Biochemist: The target is an AAA family ATPase from Streptococcus, possibly just one domain of it: MIIWLNGPFGVGKTTLANILHKRIENSYLYDPELLGDFLQHQLPQTVCPEDFQDYSVWRQSTYKILFDLATKTDKIIIIPMTIYKKDYYQEIIQQLIKDKIPLEHYILLADKTTILERLDNRVNEDNIWAKRHLDVCLKAFESYIGSIISVVGKSTVEIMEPF

The starting design is an 80-residue minibinder: MSEADEMLDEGRGAYRRGDDGIYVFLEPDGNYVVVIRLVDRDSDPERPEEFFILGRFPARTPEDREAVREALERWRRYLS

Folding the sequences together gives this model.
């Protein structure tokens, strides 16, 4: 089963994911930034864009890794990752759901002031990219309401159009 | 009627366990907002108390309401 924590940069996805991992005994915390960082360090920018989500290899690999984790383990997989582009949601989250992977998708909300405050408090990791894209990200999530997908035997799949 | 059903019907329900809590608010436009209060001094010693808006959920159909109810029951287990 996958718990996908989505939402704007700086909304607290990573903080919540870490707390859940401590509290859920049979859980696995997946960090999608590690793959992104690897691709960006290994490859020139003409191959891996500044936003590694724009790189199809990152999206395809993320899907495949999560599929394998969900099918080869009995763990509750926790993934904190912002996905706000419709095509990327379809390639990863929606595809996992179509492949019958039990998945709960939560879009965390916060006001802009709270997000900016959290981003400033993490200066040593510097989220300049996140600050530049904050308004676009907030607008993309403005009308989106998270769908909760049951994991046991029946799923009511409501395909959310996040954008 | 379960505790989750009472929370959804009243639009102001709460589940508390020690310092942690799950709160449901009904917005004027008919959506539920689920807020989670967590205390984790190890993750952020300066701000050990965190509030997360888990999501904004429609409540216009029985299927929408059931999805929120199931999420509340799962989160109660996660926080226990």
């Amino acid at each position: 089963m996958i718990i996908w924590l989505n939402g704007p940069f700086g909304v607290g996805k990573t903080t919540l994911a870490n707390i859940l991992h401590k509290r859920i005994e049979n859980s696995y915390l997946y960090d999608p930034e590690l793959l992104g960082d690897f691709l960006q360090h290994q490859l020139p920018q003409t191959v891996c864009p500044e936003d590694f989500q724009d790189y199809s290899v990152w999206r395809q690999s993320t899907y495949k890794i999560l599929f394998d984790l969900a099918t080869k383990t009995d763990k509750i997989i926790i993934i904190p990752m912002t996905i706000y582009k419709k095509d990327y949601y379809q390639e990863i989250i929606q595809q996992l759901i179509k492949d019958k992977i039990p998945l709960e998708h939560y879009i965390l909300l916060a006001d802009k002031t709270t997000i900016l405050e959290r981003l400033d408090n993490r200066v040593n990791e510097d989220n300049i990219w996140a600050k530049r894209h904050l308004d676009v990200c907030l607008k993309a999530f403005e009308s989106y309401i998270g769908s909760i997908i049951s994991v046991v035997g029946k799923s009511t799949v409501e395909i959310m159009e996040p954008f | 009627m379960s505790e989750a059903d009472e929370m959804l019907d009243e639009g102001r329900g709460a589940y508390r366990r020690g310092d942690d809590g799950i709160y449901v608010f009904l917005e004027p436009d008919g959506n539920y907002v689920v807020v989670i209060r967590l205390v984790d001094r190890d993750s952020d010693p300066e701000r050990p108390e965190e509030f997360f808006i888990l999501g904004r959920f429609p409540a216009r159909t029985p299927e929408d309401r059931e999805a929120v109810r199931e999420a509340l029951e799962r989160w109660r287990r996660y926080l226990s």

How does it sit?

Structural biologist: The structures are computed, and every effect comes from a model's assessment of the interface, not from measurement. The binder presents its sheet and second helix. Its F52 lies against target G12, T15, L16 and I19, its W75 against L16, L20 and Y106, and its I53 pairs backbones with L109. Binder D20, D40 and R74 form salt bridges with target R23, K22 and E104, respectively.

Biochemist: Call the best design so far the template. The first trial is S43->G, at a loop serine that hydrogen-bonds to target K22.

Structural biologist: Predicted affinity falls. The pose changes, and glycine makes no lasting contact. It may leave the loop too flexible.

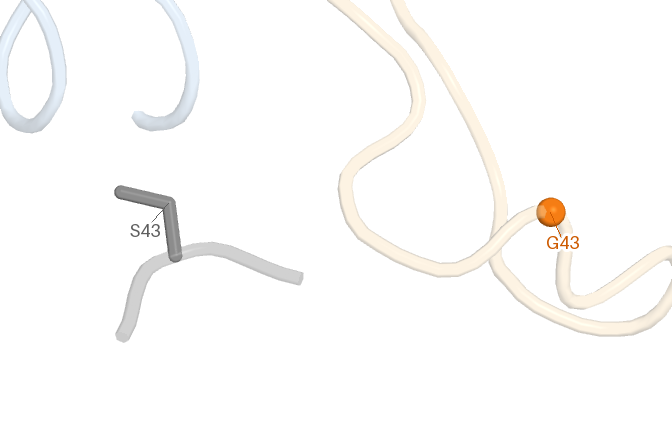
Binder S43->G, with no target residue close enough to draw; close-ups show old side chains in gray, new ones in orange and target residues in blue. These views use one predicted model apiece and draw its polar contacts as dashes; the discussion ignores those that don't recur across predictions.

Biochemist: What about D20->L, at the strand 2 aspartate paired with target R23?

Structural biologist: Computed binding goes down, and the binder cannot be placed reliably. Leucine offers the arginine no countercharge, a likely cost.

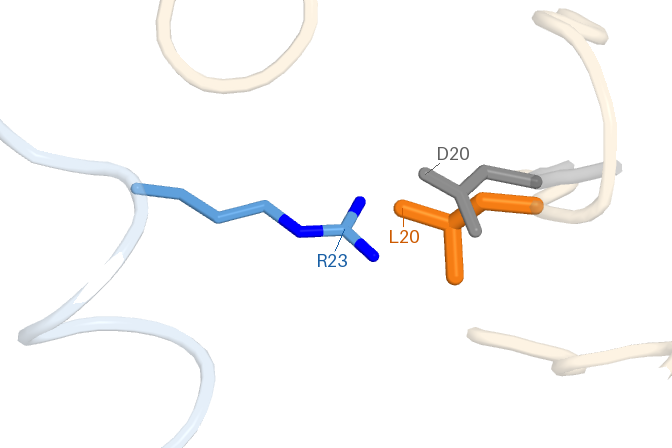
Binder D20->L beside target R23.

Biochemist: Next come E50->L, A67->V and V68->E. E50, on strand 4, rests against target T15; the two helix residues have no stable contact.

Structural biologist: Predicted affinity drops sharply, and the pose is uncertain. A charge replacing valine might disturb the binder's helix packing, but the swaps can't be separated.

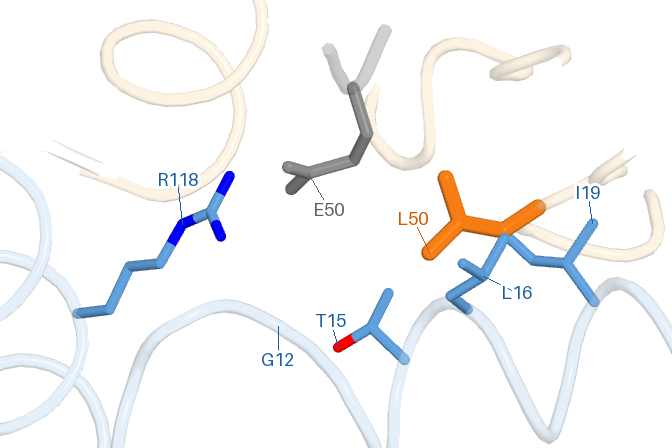
Binder E50->L with target G12, T15, L16, I19 and R118.

Biochemist: And R47->A, at a loop arginine with no regular target partner?

Structural biologist: It is predicted to be deleterious, with no dependable placement. The contacts don't explain why.

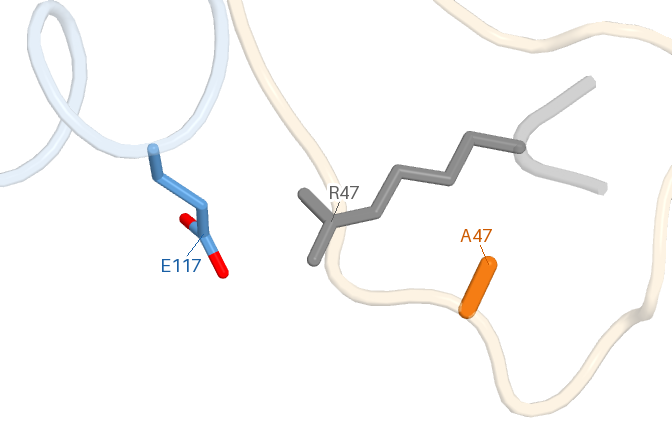
Binder R47->A near target E117.

Biochemist: What does S43->N do to the serine that bonds with target K22?

Structural biologist: It is predicted to be neutral, and the template stays. The pose changes and the bond disappears here too, so that loss alone probably doesn't explain the glycine result.

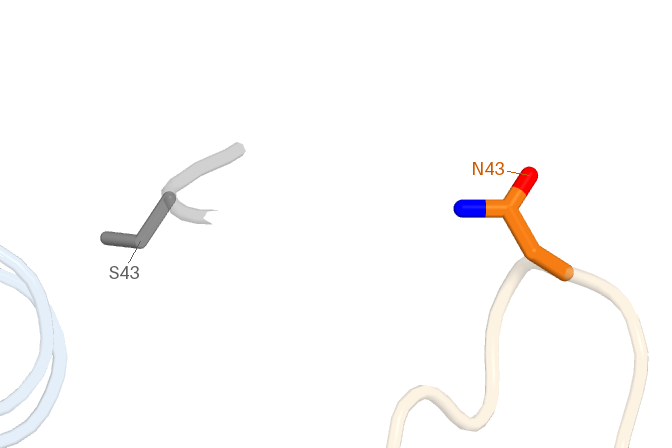
Binder S43->N, with no target residue within drawing range.

Biochemist: Then F57->D, where a strand 4 ring lies against target Y106 and I148.

Structural biologist: Computed binding goes down steeply, leaving no trustworthy pose. A carboxylate probably pays heavily for shedding water against that hydrophobic surface.

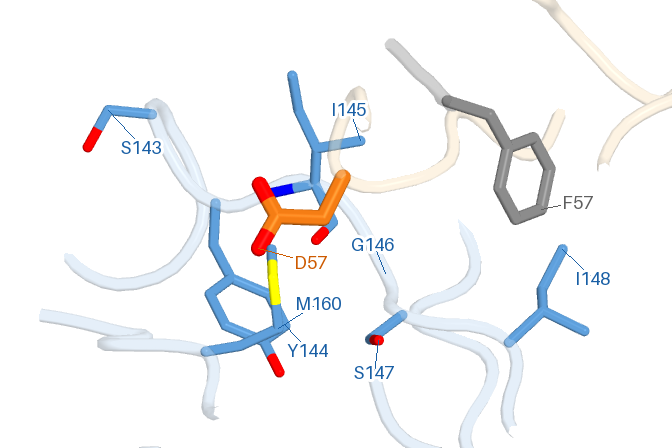
Binder F57->D with target S143 through I148 and M160.

Biochemist: How about D42->E, F51->T and E70->R? Loop residue D42 grazes target K22, F51 on strand 4 grazes target R118, and helical E70 has no steady partner.

Structural biologist: Predicted affinity rises, and all three enter the template. The pose shifts, but their contacts stay marginal or absent, offering no explanation.

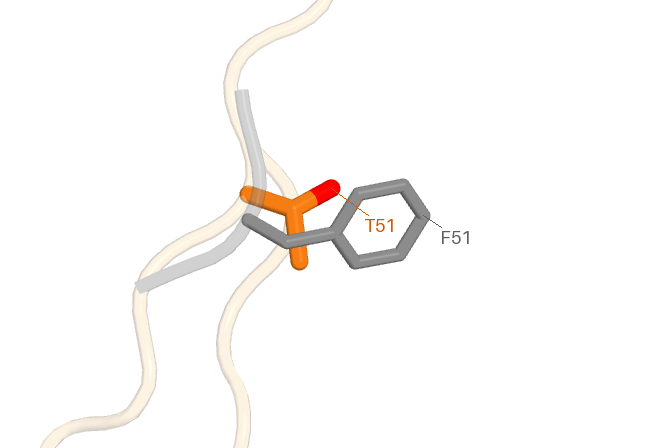
Binder F51->T, with no target residue near enough to show.

Biochemist: Now F57->Y, R70->M and L79->A. Here F57 leans on target I148, R70 has no stable contact, and L79 brushes target R23.

Structural biologist: Together they are predicted to be deleterious. The tyrosine only skims target Y106 and G146, while contacts at the other two positions are unchanged. Its hydroxyl may fit poorly, though it isn't tested alone.

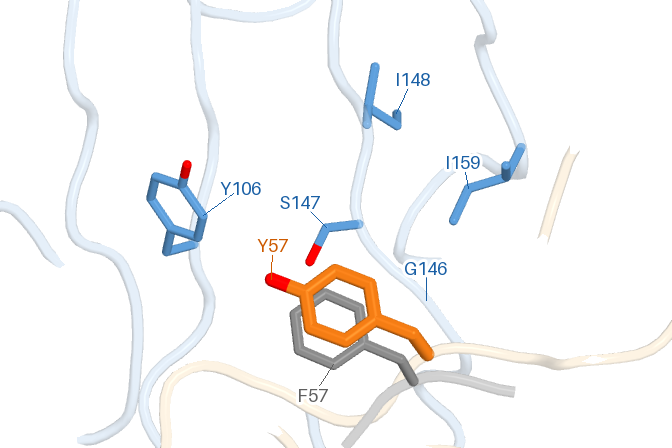
Binder F57->Y with target Y106, G146, S147, I148 and I159.

Biochemist: Take D40->E, R56->Y and A71->W. Loop residue D40 meets target I19 and K22; R56, on strand 4, meets L109 and hydrogen-bonds with S147; helical A71 just reaches Y106.

Structural biologist: Predicted affinity falls a long way, and no reliable pose emerges. Two bulky rings could crowd the interface, or the longer acid could misplace the salt bridge.

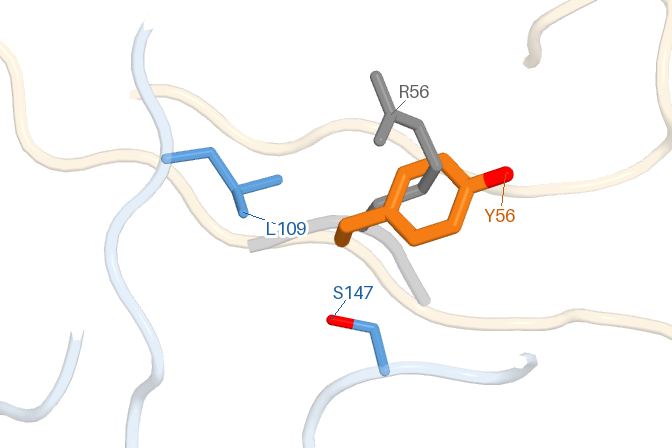
Binder R56->Y with target L109 and S147.

Biochemist: And V39->I, A71->M and Y78->L? V39 has a backbone hydrogen bond to target R23, and A71 grazes Y106. Y78, on the second helix, covers target I3, L20 and I24 and also bonds to R23.

Structural biologist: Computed binding is about level, so none is kept. In a shifted pose, I39 retains its bond and M71 packs against target Y106, but L78 holds only I24. Binder E42 gains a salt bridge to target K22, while W75 loses L16. Gains and losses may cancel.

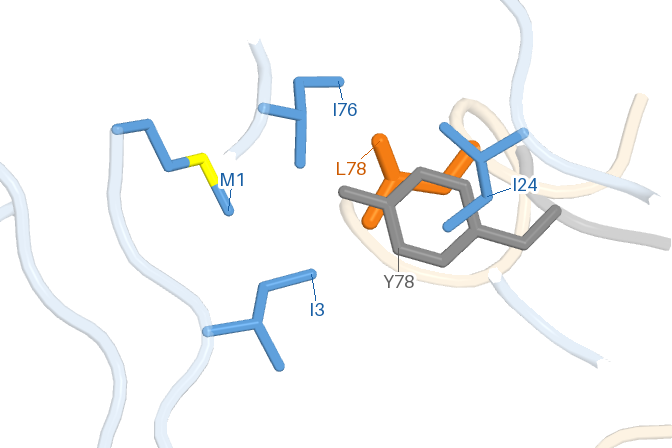
Binder Y78->L with target M1, I3, I24 and I76.

Biochemist: What about A71->R alone, from that same light touch on target Y106?

Structural biologist: It is predicted to be beneficial and joins the template. Arginine lies against target Y106, plausibly because its long chain spans a gap alanine cannot. The pose also shifts: binder R56 leaves target L109, while binder Y23 and F25 engage the target's C-terminal I159, M160 and F163. The benefit may partly arise there.

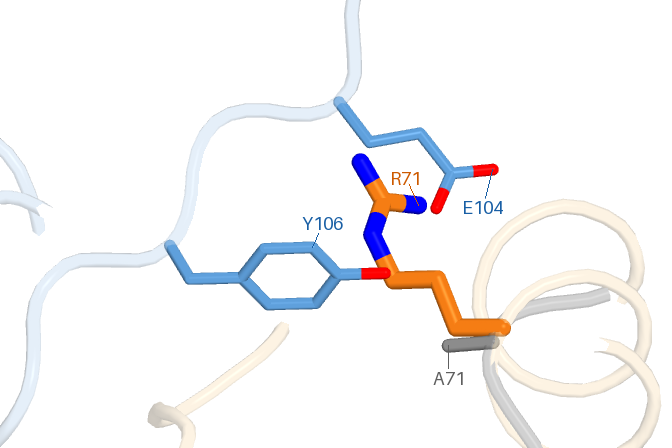
Binder A71->R with target E104 and Y106.

Biochemist: Next are V35->I, I36->A and E50->Q. On strand 3, V35 contacts target M160 and I36 has no steady partner; E50 rests on target T15.

Structural biologist: Computed binding goes up, making this the template. I35 now meets target I159, Q50 meets I19, and A36 stays out of contact. Binder A14, V33 and R37 pick up target F163, V151 and M160, respectively, although S43 loses its bond to K22. Broader hydrophobic packing may be responsible, but no single swap can be credited.

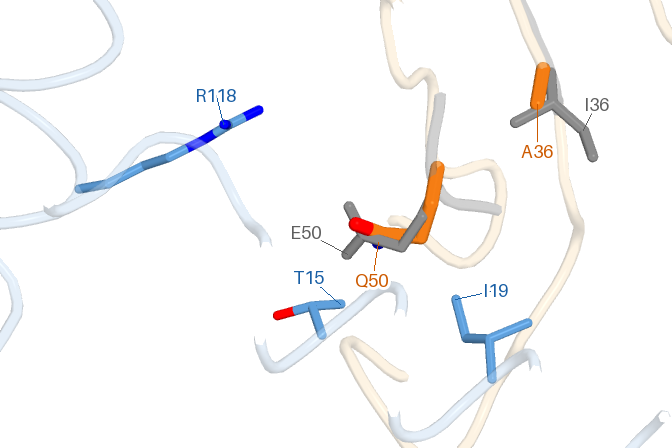
Binder E50->Q and I36->A with target T15, I19 and R118.

Biochemist: Then G13->A, E46->D and Y78->I. G13, on strand 1, brushes target F163, loop residue E46 has no lasting contact, and Y78 covers target I3, L20 and I24.

Structural biologist: The set is predicted to be strongly deleterious. The pose shifts, A13 and D46 lack stable contacts, and I78 meets target M1, I24 and I76. Binder R12, A14 and Y23 each lose a contact with the target's C-terminal end, which may contribute.

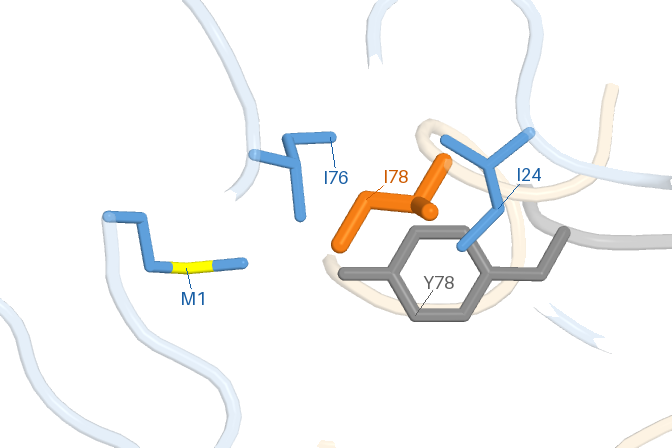
Binder Y78->I with target M1, I24 and I76.

Biochemist: What of E42->D, G55->A and R71->A? E42 now pairs with target K22, G55 on strand 4 skims target I107 and L109, and R71 lies on Y106.

Structural biologist: Predicted affinity plunges, and the placement becomes uncertain. The set undoes the beneficial arginine and shortens the acid, while a methyl at 55 might crowd the neighboring target strand.

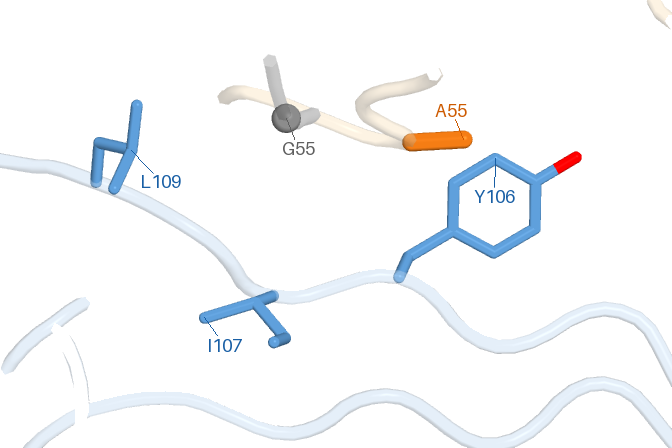
Binder G55->A with target Y106, I107 and L109.

Biochemist: Consider A14->W, Y23->F and F52->H. Binder A14 contacts target F163, binder Y23 contacts M160 and F163, and F52 covers G12, T15, L16 and I19.

Structural biologist: Computed binding goes far down, without a credible pose. Polar histidine may suit that nonpolar patch badly, and tryptophan may not fit where alanine does. Neither is isolated.

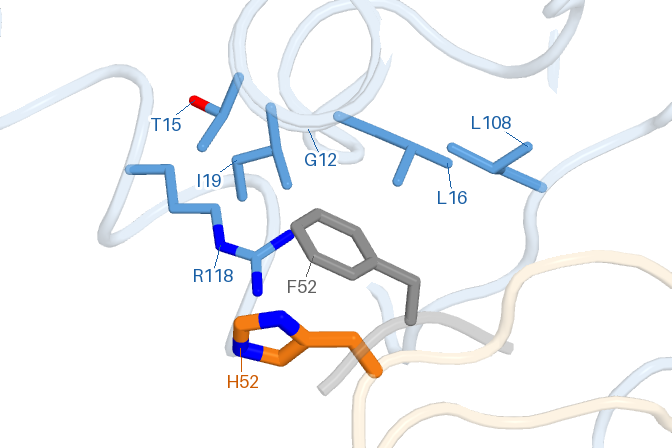
Binder F52->H with target G12, T15, L16, I19, L108 and R118.

Biochemist: And F25->V, at the strand 2 ring against target K154 and I159?

Structural biologist: Predicted affinity hardly changes, and the template stands. Valine only brushes target I159, while binder R56 gains a bond to the backbone of target S147. The ring seems dispensable.

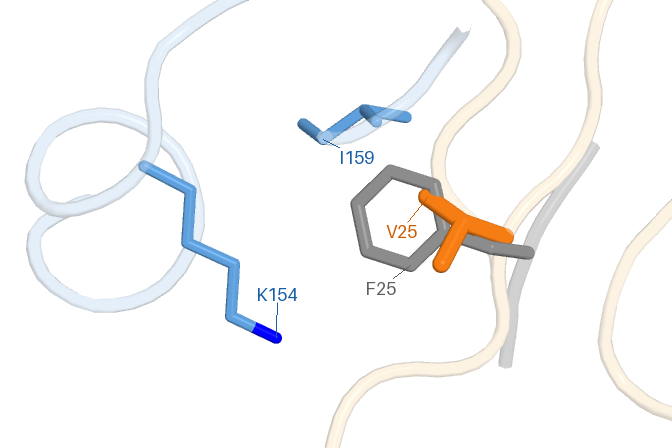
Binder F25->V with target K154 and I159.

Biochemist: How do R16->K, Y23->N and V24->I fare? Binder Y23 lies against target M160 and F163; R16 grazes both, and V24 grazes F163.

Structural biologist: They are predicted to be markedly deleterious. The pose shifts, none of the new residues holds a contact, and binder R12 and A14 also lose target F163. Asparagine is probably too small and polar to replace the ring, though the other swaps may contribute.

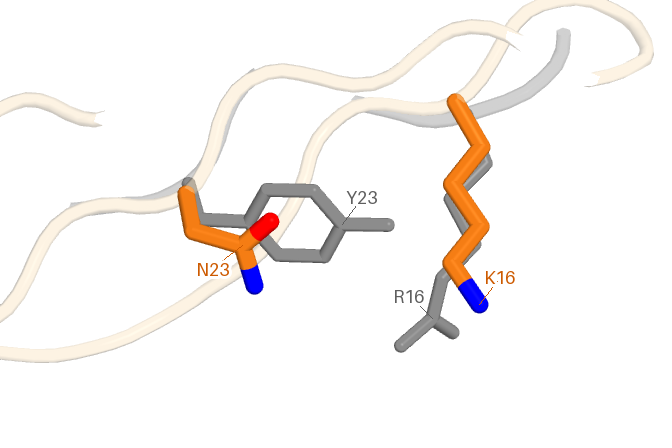
Binder Y23->N and R16->K, with no target residue close enough to appear.

Biochemist: What happens with E6->R, R71->Y and Y78->I? E6, on the first helix, has no stable contact, R71 lies on target Y106, and Y78 covers I3, L20 and I24 while bonding to target R23.

Structural biologist: Predicted affinity falls substantially. R6 stays out of contact and Y71 meets target E104 and Y106, but I78 loses I3 and the hydrogen bond. Both sets containing I78 fare poorly, suggesting that isoleucine lacks the needed reach or suits the helix less, though it never appears alone.

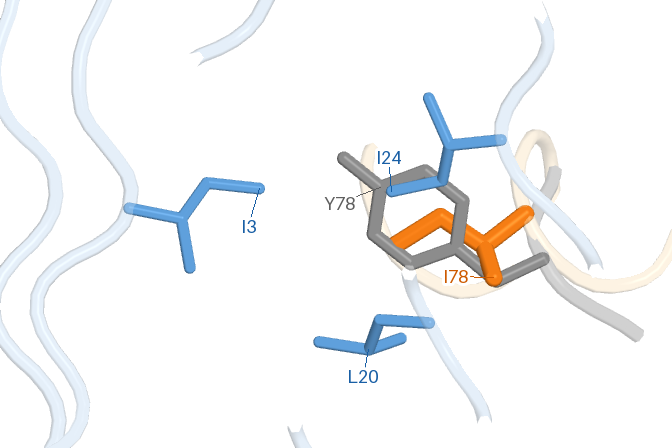
Binder Y78->I with target I3, L20 and I24.

Biochemist: Which design comes out best overall?

Structural biologist: The one carrying V35->I, I36->A, D42->E, E50->Q, F51->T, E70->R and A71->R. Its predicted affinity is far above the start's, and its interface is modelled with confidence: MSEADEMLDEGRGAYRRGDDGIYVFLEPDGNYVVIARLVDRESDPERPEQTFILGRFPARTPEDREAVRRRLERWRRYLS

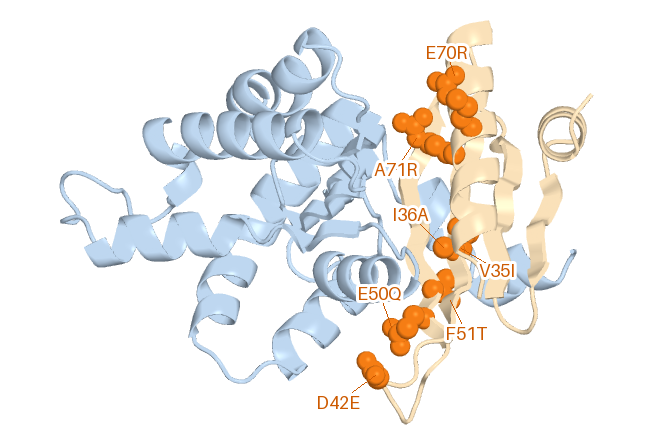
The whole final complex, with the target pale blue, the binder pale orange and side chains that differ from the start as orange spheres.

Biochemist: So what does this target want from a binder?

Structural biologist: The predictions favor broad hydrophobic coverage edged with complementary charges. Binder F52, W75 and Y78 cover the surface around target L16, I19, L20 and I24, while I53 pairs backbones with L109. Binder Y23 and I35 extend the packing to target I159, M160 and F163. Acids at binder 20, 40 and 42 meet target R23 and K22, and binder R74 meets target E104.

Single swaps give the firmest guidance: keep phenylalanine at binder 57 and arginine at 71, both against target Y106, along with aspartate at 20 and arginine at 47. Binder 25 tolerates valine, and 43 tolerates asparagine. Avoid an acid at 57 and glycine at 43. Less certainly, since these swaps come in groups, the predictions disfavor histidine at 52, asparagine at 23 and isoleucine at 78.